A methionine begins the target chain, leading into a β-strand whose edge is available for backbone hydrogen bonds. The target is a DUF2283 domain-containing protein from Thermoactinomycetaceae, possibly just one domain of it, and the binder is an 89-residue minibinder. Structures and binding effects here all come from a prediction model, so they are presumably fair guesses, but none is a measurement.

Target sequence: MAYVHLVSNNRNIKVKNTDELEENSDLNLDFDASGKVIGIEFFGFTALKFRDMNNVKKIYTKNQSDKGIIYSFRLADIKPKKSVQVNGLVLYFKGEEFEDFVGLDITDVNLYGREILDSLTI

Starting binder: MTPREALLERWVAPIRRRIPDREEQRALVAAFRRLYARLDPDEDDVQEYRERVVVNGKTYDVTVTDFGLAGILLLEIRNENDRDRFLLQ

Predicted starting complex, target first:
């Protein structure tokens, strides 16, 4: 099992609700009261991939997109076939049926904080 | 309830579901809770704690890893008598 905190691990940050991702039940999303995803919980074989990460301190890459600068987290160097957009994030999957999570993009940099994201970027 | 507080209970349930023997369940849950309690939430560097659990003639290796500033937390439970690596969901 794995958990990815998308905000500082601060004791003042509270989970308002937790929802299973409709497209893939191996992902649970934790939301705060404002509707921001503050963490993602991973089950199953997806969680195994986190053990094999090469760089556990600088987990993002900064990329240019049509919508500006984004921060990308990838578990594998694989072109995704499917994606799910949630508030300020895009979740990527290897398979046509949303199987095999392979990464995410942070698309709303202001929502998550550029300074913190830069500190975790290669 | 913070994500860190929620994970204690949320991750106990999969252990109980995957490990049907009640004595093994109890031992593995207790090991997880001991290891999780050792994590310093303010530590910036990687923290990793491991405990070997011997129960019913089986040896389990329980590992909790906190990657610090990257914000990634792992729980791994491996049966050392099994050649395949095993993570509980």
């Amino acid at each position: 099992m794995a958990y990815v905190h998308l905000v500082s691990n601060n004791r003042n940050i509270k989970v308002k609700n937790t929802d299973e991702l409709e497209e893939n039940s191996d992902l649970n999303l934790d939301f705060d009261a404002s509707g921001k995803v503050i963490g993602i919980e991973f089950f199953g074989f997806t969680a195994l991939k986190f053990r094999d990460m090469n760089n556990v301190k600088k987990i993002y890459t900064k990329n240019q997109s049509d919508k500006g600068i984004i921060y990308s987290f990838r578990l594998a160097d694989i072109k995704p076939k499917k994606s799910v957009q949630v508030n300020g994030l895009v979740l990527y999957f290897k398979g046509e049926e949303f199987e095999d999570f392979v990464g995410l993009d942070i698309t709303d940099v202001n929502l998550y904080g550029r300074e913190i994201l830069d500190s975790l970027t290669i | 309830m913070t994500p860190r507080e929620a994970l204690l209970e949320r991750w106990v349930a999969p252990i109980r579901r995957r490990i049907p023997d009640r004595e093994e369940q109890r031992a593995l849950v207790a090991a997880f809770r001991r290891l999780y309690a050792r994590l310093d939430p303010d530590e910036d560097d990687v923290q990793e704690y491991r405990e070997r659990v011997v129960v019913n003639g089986k040896t389990y290796d329980v590992t909790v890893t906190d990657f610090g500033l990257a914000g990634i937390l792992l729980l791994e439970i491996r049966n050392e008598n099994d050649r395949d690596r095993f993570l509980l969901q």

The binder's third strand pairs with target Met1, Tyr3 and His5, while its first helix lies across that strand and reaches target Asp30 and Glu41. Each mutant is made from, and compared with, the best design so far, called the parent.

Mutant 1 combines A6Y and L69M. Helical Ala6 has no lasting contact with the target, and loop residue Leu69 only grazes target Leu120. The pair is predicted to stabilize the complex and becomes the parent. Tyr6 lies against target Tyr3, Ile13 and Val15 and hydrogen-bonds to Asp30, while Met69 settles against target Leu120. Both appear to fill unused space, though their shares of the gain are unknown.

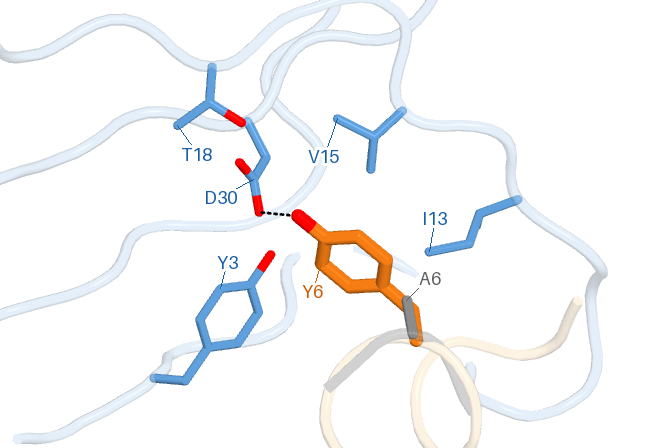
A6Y near target Tyr3, Ile13, Val15 and Asp30, with the old side chain gray, the new one orange and target residues blue. These views use one predicted model apiece and draw its polar contacts as dashes; the discussion ignores those that don't recur across predictions.

Mutant 2 carries Y6R and L73I, replacing that tyrosine and a leucine whose backbone pairs with target Tyr3. It underperforms in silico. Ile73 keeps the pairing and adds contact with target His5. Arg6 touches target Val15 and hydrogen-bonds to Thr18, but gives up Tyr3, Ile13 and Asp30, which may be the costlier change.

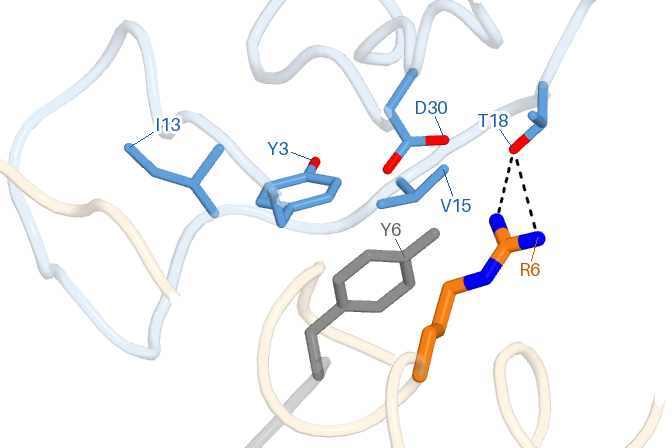
Y6R among target Tyr3, Ile13, Val15, Thr18 and Asp30.

In mutant 3, L75Y and L88A alter a strand leucine and a loop leucine that both touch target Met1, the former also through a backbone hydrogen bond. This is a far poorer predicted binder. Both replacements still reach that methionine, and the binder's Pro3 slips away from target His5 and Asn9. The fit around the methionine may be sensitive to size, but the contacts give no clear explanation.

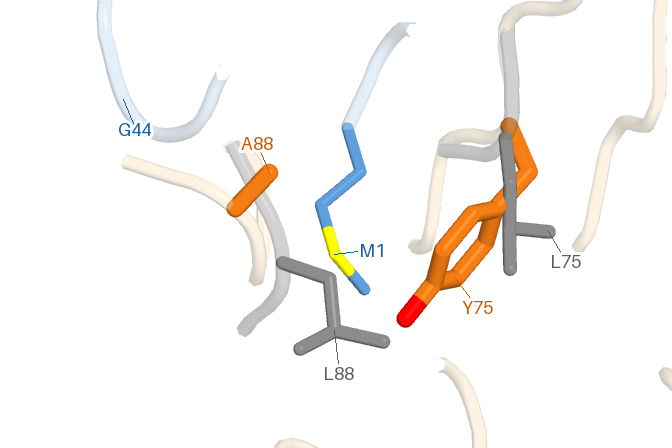
L75Y and L88A beside target Met1 and Gly44.

Mutant 4 pairs W11I with G71H. Helical Trp11 covers target Met1, Ala2 and Tyr3 and hydrogen-bonds to Glu41, while loop residue Gly71 bonds to the backbone of target His5. The mutations are predicted to destabilize the complex severely. His71 keeps its backbone bond and rests against target His5 and Ser8, but Ile11 retains only target Met1. Losing the broad indole ring and its NH donor is a plausible cause.

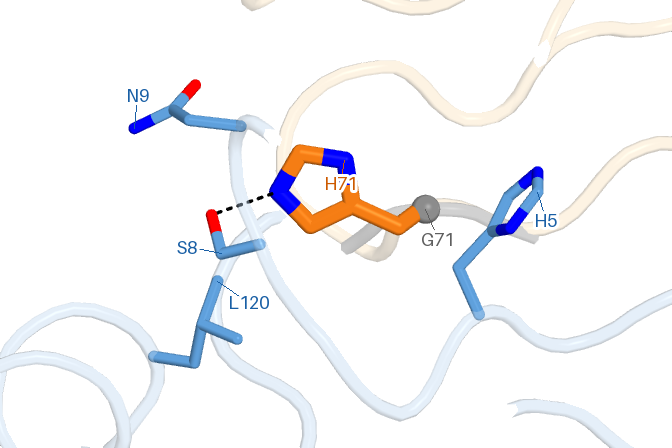
G71H near target His5, Ser8 and Asn9.

Mutant 5 introduces D45F and I72R. Loop residue Asp45 forms a salt bridge with target Lys57, and Ile72, on the third strand, sits among target Val4, Phe50, Met53 and Phe73. It underperforms badly in silico, and the model cannot place the binder reliably. A charge in that hydrophobic pocket would probably be expensive, although the salt bridge is removed too.

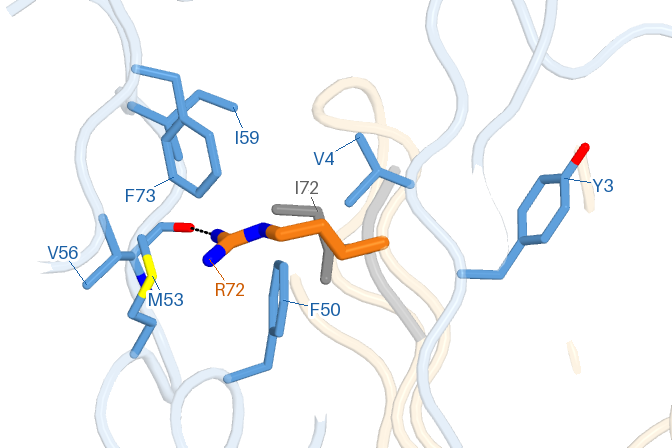
I72R with target Val4, Phe50, Met53, Ile59 and Phe73.

Mutant 6 is Y6R alone, at the tyrosine that spans target Tyr3, Ile13, Val15 and Asp30. It is a poorer predicted binder than the parent. Arginine again reaches only target Val15 and Thr18, with no salt bridge to Asp30. This mutation could therefore account for mutant 2, and the site seems to prefer a flat ring with a polar tip.

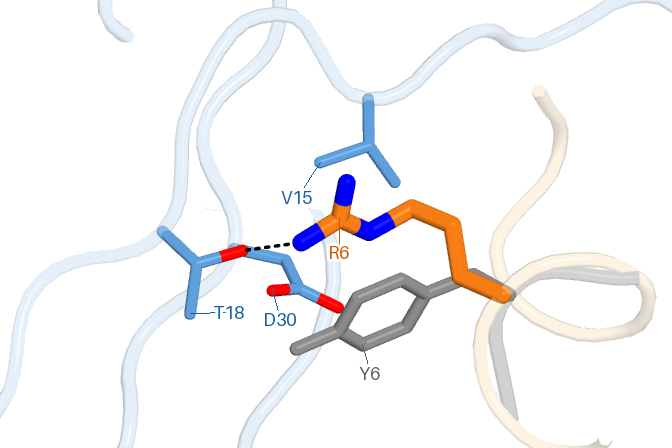
Y6R near target Val15, Thr18 and Asp30.

L7Y and L74M make up mutant 7. Helical Leu7 leans on target Tyr3 and His5, and strand residue Leu74 on target Ala2, Ala47 and Arg51. Together the mutations are predicted to destabilize the complex strongly. No trustworthy binding pose emerges, so crowding by the tyrosine and a looser fit of the methionine are only possibilities.

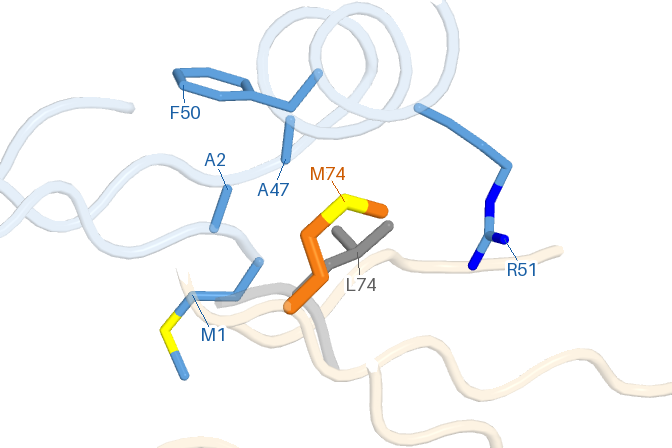
L74M with target Ala2, Ala47, Phe50 and Arg51.

Mutant 8 has L7N and V46W, changing the same helical leucine and a loop valine that touches target Val56. The result is a much poorer predicted binder. Asn7 merely brushes target His5, and Trp46 finds no consistent partner. Hydrophobic contact is lost at both positions, and either could be responsible.

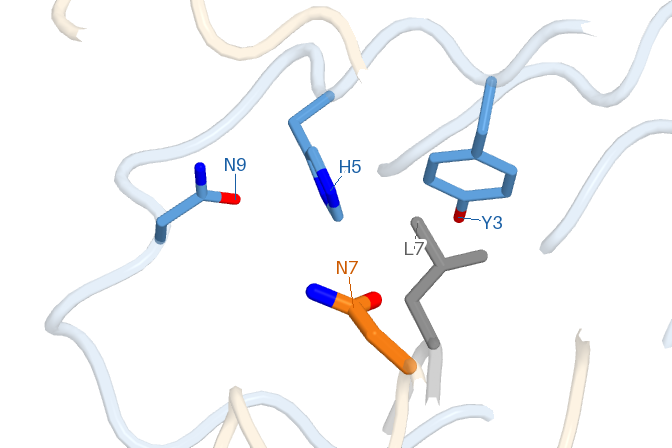
L7N near target Tyr3, His5 and Asn9.

Mutant 9, F86Q, changes a loop phenylalanine that has no persistent contact with the target. It performs on a par with the parent in silico and is not kept. Gln86 also stays clear of the target, which probably explains the indifference.

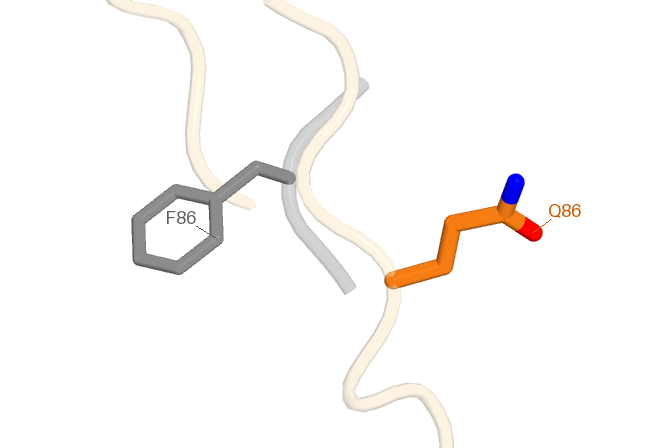
F86Q, with no target residue close enough to show.

Mutant 10 is P3T, at the start of the first helix, where proline nestles against target His5, Asn9 and Ile13. It is predicted to destabilize the complex. Thr3 keeps His5 and Ile13 and hydrogen-bonds to the Asn9 backbone, but the binder's Arg4 loses its own bond to that asparagine. Proline's rigid ring may position the helix end better.

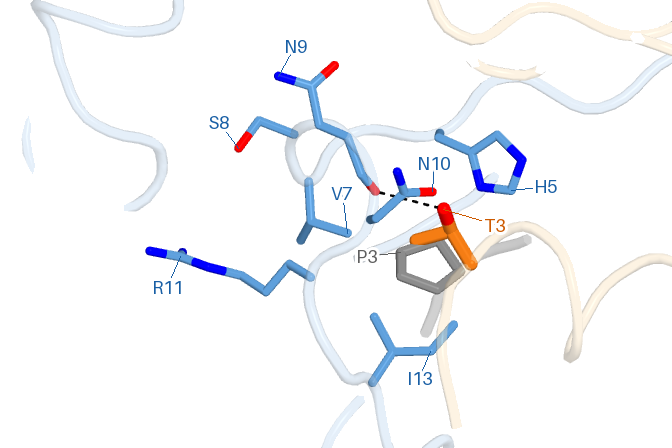
P3T among target His5, Ser8, Asn9 and Ile13.

Mutant 11 joins L7I to A70E. Leu7 contacts target Tyr3 and His5, and loop residue Ala70 contacts target Ile59. In silico it underperforms by a wide margin. Ile7 keeps both partners, whereas Glu70 trades Ile59 for target Asn9, and the binder's Val46 and Phe67 leave target Val56. The charge may unsettle this hydrophobic corner, though isoleucine also suits a helix less well than leucine.

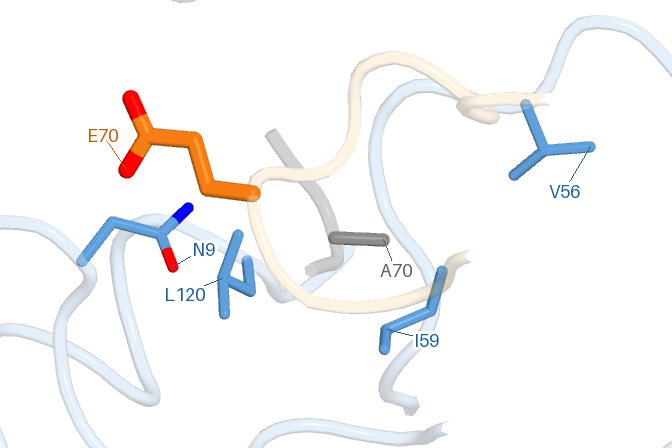
A70E near target Asn9, Val56, Ile59 and Leu120.

Mutant 12, L73K, replaces the strand leucine that engages target Tyr3 through its backbone. It outperforms the parent in silico and takes its place. Lys73 preserves the pairing and adds a hydrogen bond to target His5, while the binder's Arg10 gains contact with target Tyr3. A long donor side chain seems to suit the neighboring imidazole.

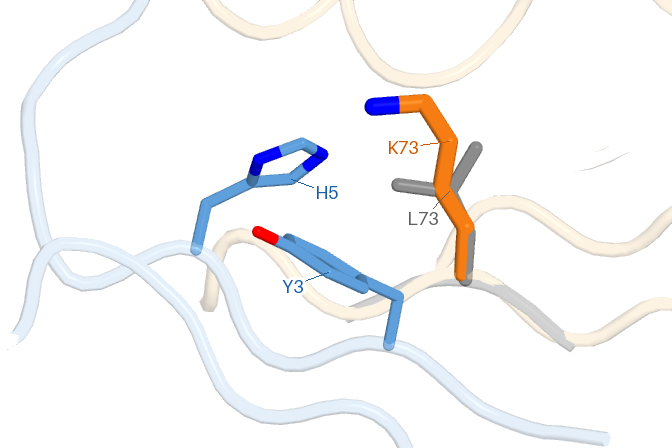
L73K beside target Tyr3 and His5.

Mutant 13 carries P3V and F86Q, at the proline against target His5, Asn9 and Ile13 and the phenylalanine away from the interface. It is a poorer predicted binder. Val3 keeps the proline's partners, yet the binder's Arg4 again loses its bond to target Asn9. Since F86Q was neutral in the previous parent, the loss of proline is the likelier cause.

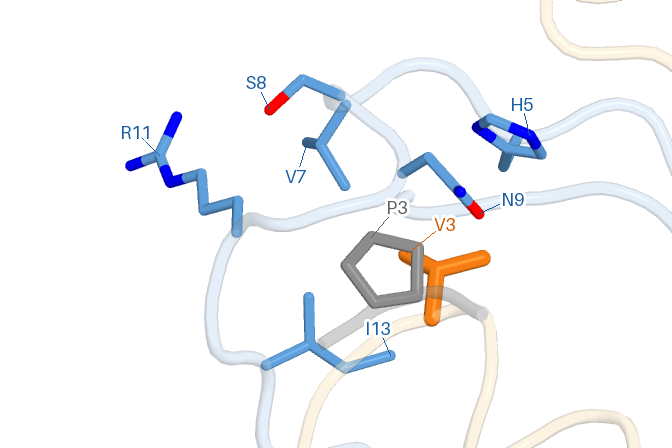
P3V among target His5, Ser8, Asn9 and Ile13.

Mutant 14 brings together P14R and E76L. Helical Pro14 touches target Met1, and Glu76, on the third strand, forms a salt bridge with target Arg51. The combination is predicted to stabilize the complex and is the new parent. Arg14 keeps Met1, reaches target Phe43 and forms a salt bridge with Glu41. Leu76 gives up the charge pair to lie against target Leu48 and Arg51. Either set of contacts could help, as could removing a proline from within a helix.

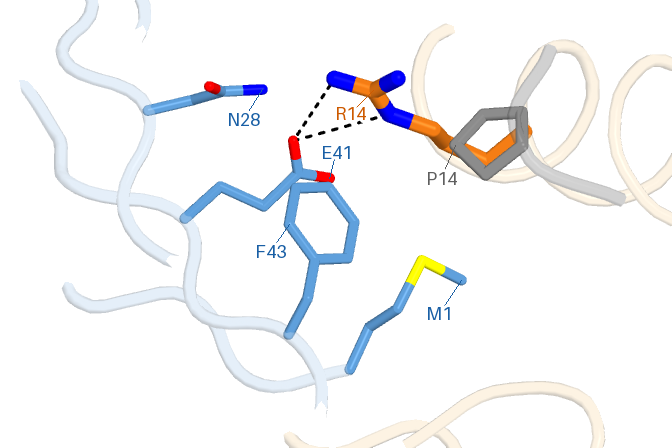
P14R with target Met1, Asn28, Glu41 and Phe43.

In mutant 15, P3N and W11L replace the proline by target His5, Asn9 and Ile13 and the tryptophan spanning target Met1 to Tyr3 and Glu41. It underperforms heavily in silico. Asn3 hydrogen-bonds extensively with target His5 and the following loop, but Leu11 holds only target Met1, which loses its side-chain contacts with the binder's Leu75 and Leu88. As in mutant 4, an aliphatic residue seems a poor substitute for the indole, although losing proline may contribute.

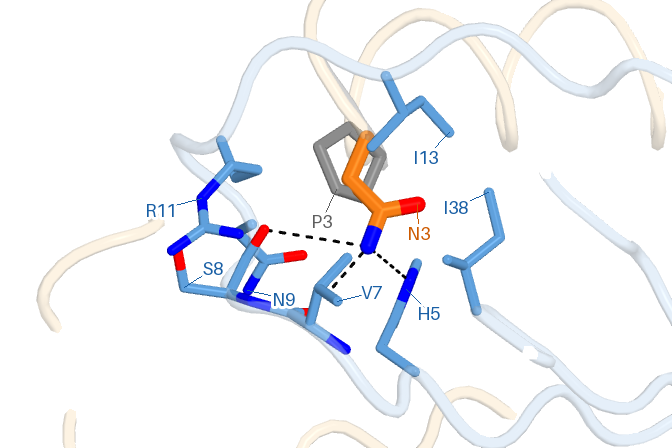
P3N with target His5, Val7, Ser8, Asn9 and Arg11.

Mutant 16 combines R10S and A70N. Helical Arg10 forms salt bridges with target Asp30 and Glu41 and a hydrogen bond with Thr18, while Ala70 touches target Ile59 and bonds to the Val56 backbone. The predicted destabilization is large. Asn70 stays with both partners and adds target Lys57, but Ser10 manages only a hydrogen bond to target Glu41. The lost charge pairing is the more obvious suspect.

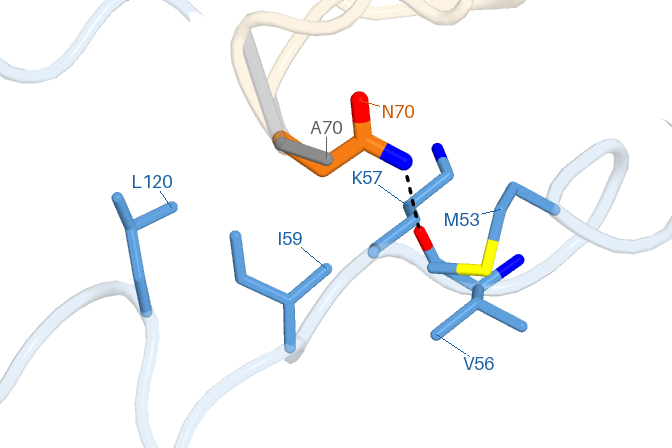
A70N near target Val56, Lys57 and Ile59.

Mutant 17 has R18A and P41A. Helical Arg18 rests against target Phe43, and loop residue Pro41 lies off the interface. Predicted binding is essentially unchanged, and the parent stays. Neither alanine engages the target, suggesting that this peripheral arginine contributes little.

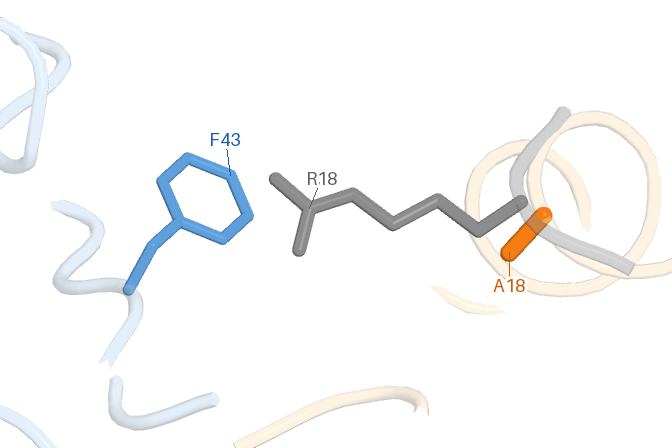
R18A beside target Phe43.

Mutant 18, L76F, enlarges the strand residue against target Leu48 and Arg51. It roughly matches the parent in silico and is not carried forward. Phe76 keeps both contacts and adds target Ala47, so there appears to be room for a ring but little reward.

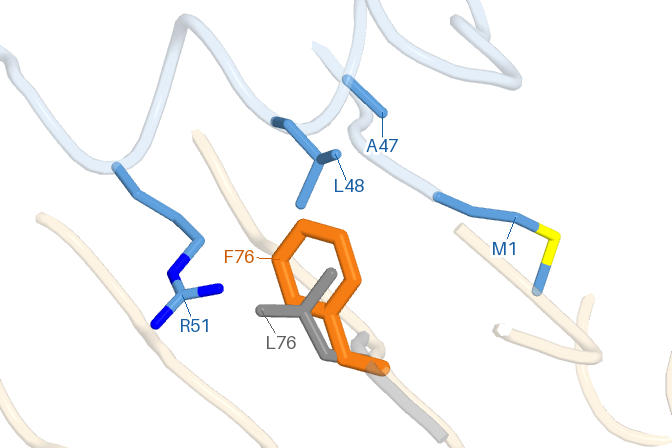
L76F with target Ala47, Leu48 and Arg51.

Mutant 19 pairs K73G with L75I. Lys73 bonds to target His5 and the Tyr3 backbone, and Leu75 both pairs with and leans on target Met1. It is a far poorer predicted binder. Gly73 only skims target Met1 and Ala2, Ile75 moves to target Leu48, and both lose their backbone bonds. The strand pairing appears to come apart, perhaps because glycine is too flexible to support it.

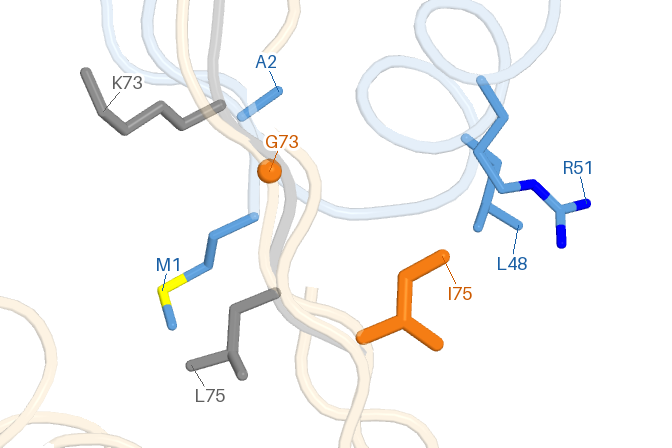
K73G and L75I near target Met1, Ala2, Leu48 and Arg51.

The best design overall is mutant 14, which carries A6Y, P14R, L69M, L73K and E76L. It is a far better predicted binder than the start, with a confidently modelled interface.

Final binder: MTPREYLLERWVARIRRRIPDREEQRALVAAFRRLYARLDPDEDDVQEYRERVVVNGKTYDVTVTDFGMAGIKLLLIRNENDRDRFLLQ

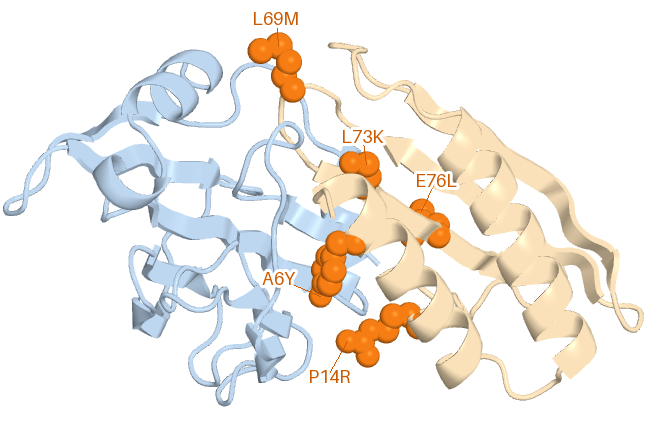
The final complex, with the target pale blue, the binder pale orange and side chains that differ from the start as orange spheres.

The predictions favor a binder that pairs backbone to backbone with the target's first strand, here through Gly71, Lys73 and Leu75. Along that strand they favor a hydrogen-bond donor at position 73 for target His5, a hydrophobic Ile72 for the pocket of target Val4, Phe50, Met53 and Phe73, and leucines at 74 and 75. Leucine or phenylalanine serves at position 76, against target Leu48 and Arg51. In the preceding loop, the preferred design has Met69 against target Leu120 and a small Ala70 against target Ile59.

On the helix, they favor rigid Pro3, aromatic Tyr6 reaching target Asp30, Leu7 and Trp11 over the target's first strand, and arginines at 10 and 14 facing the acidic patch of target Asp30 and Glu41. Positions 18, 41 and 86 tolerate the replacements tried.

The clearest things to avoid are arginine at position 6 and the loss of Pro3. Charges at 70 or 72, glycine at 73, smaller residues at 10 or 11, and replacements of Leu7 or Leu75 also look unfavorable, though each is seen only alongside another mutation.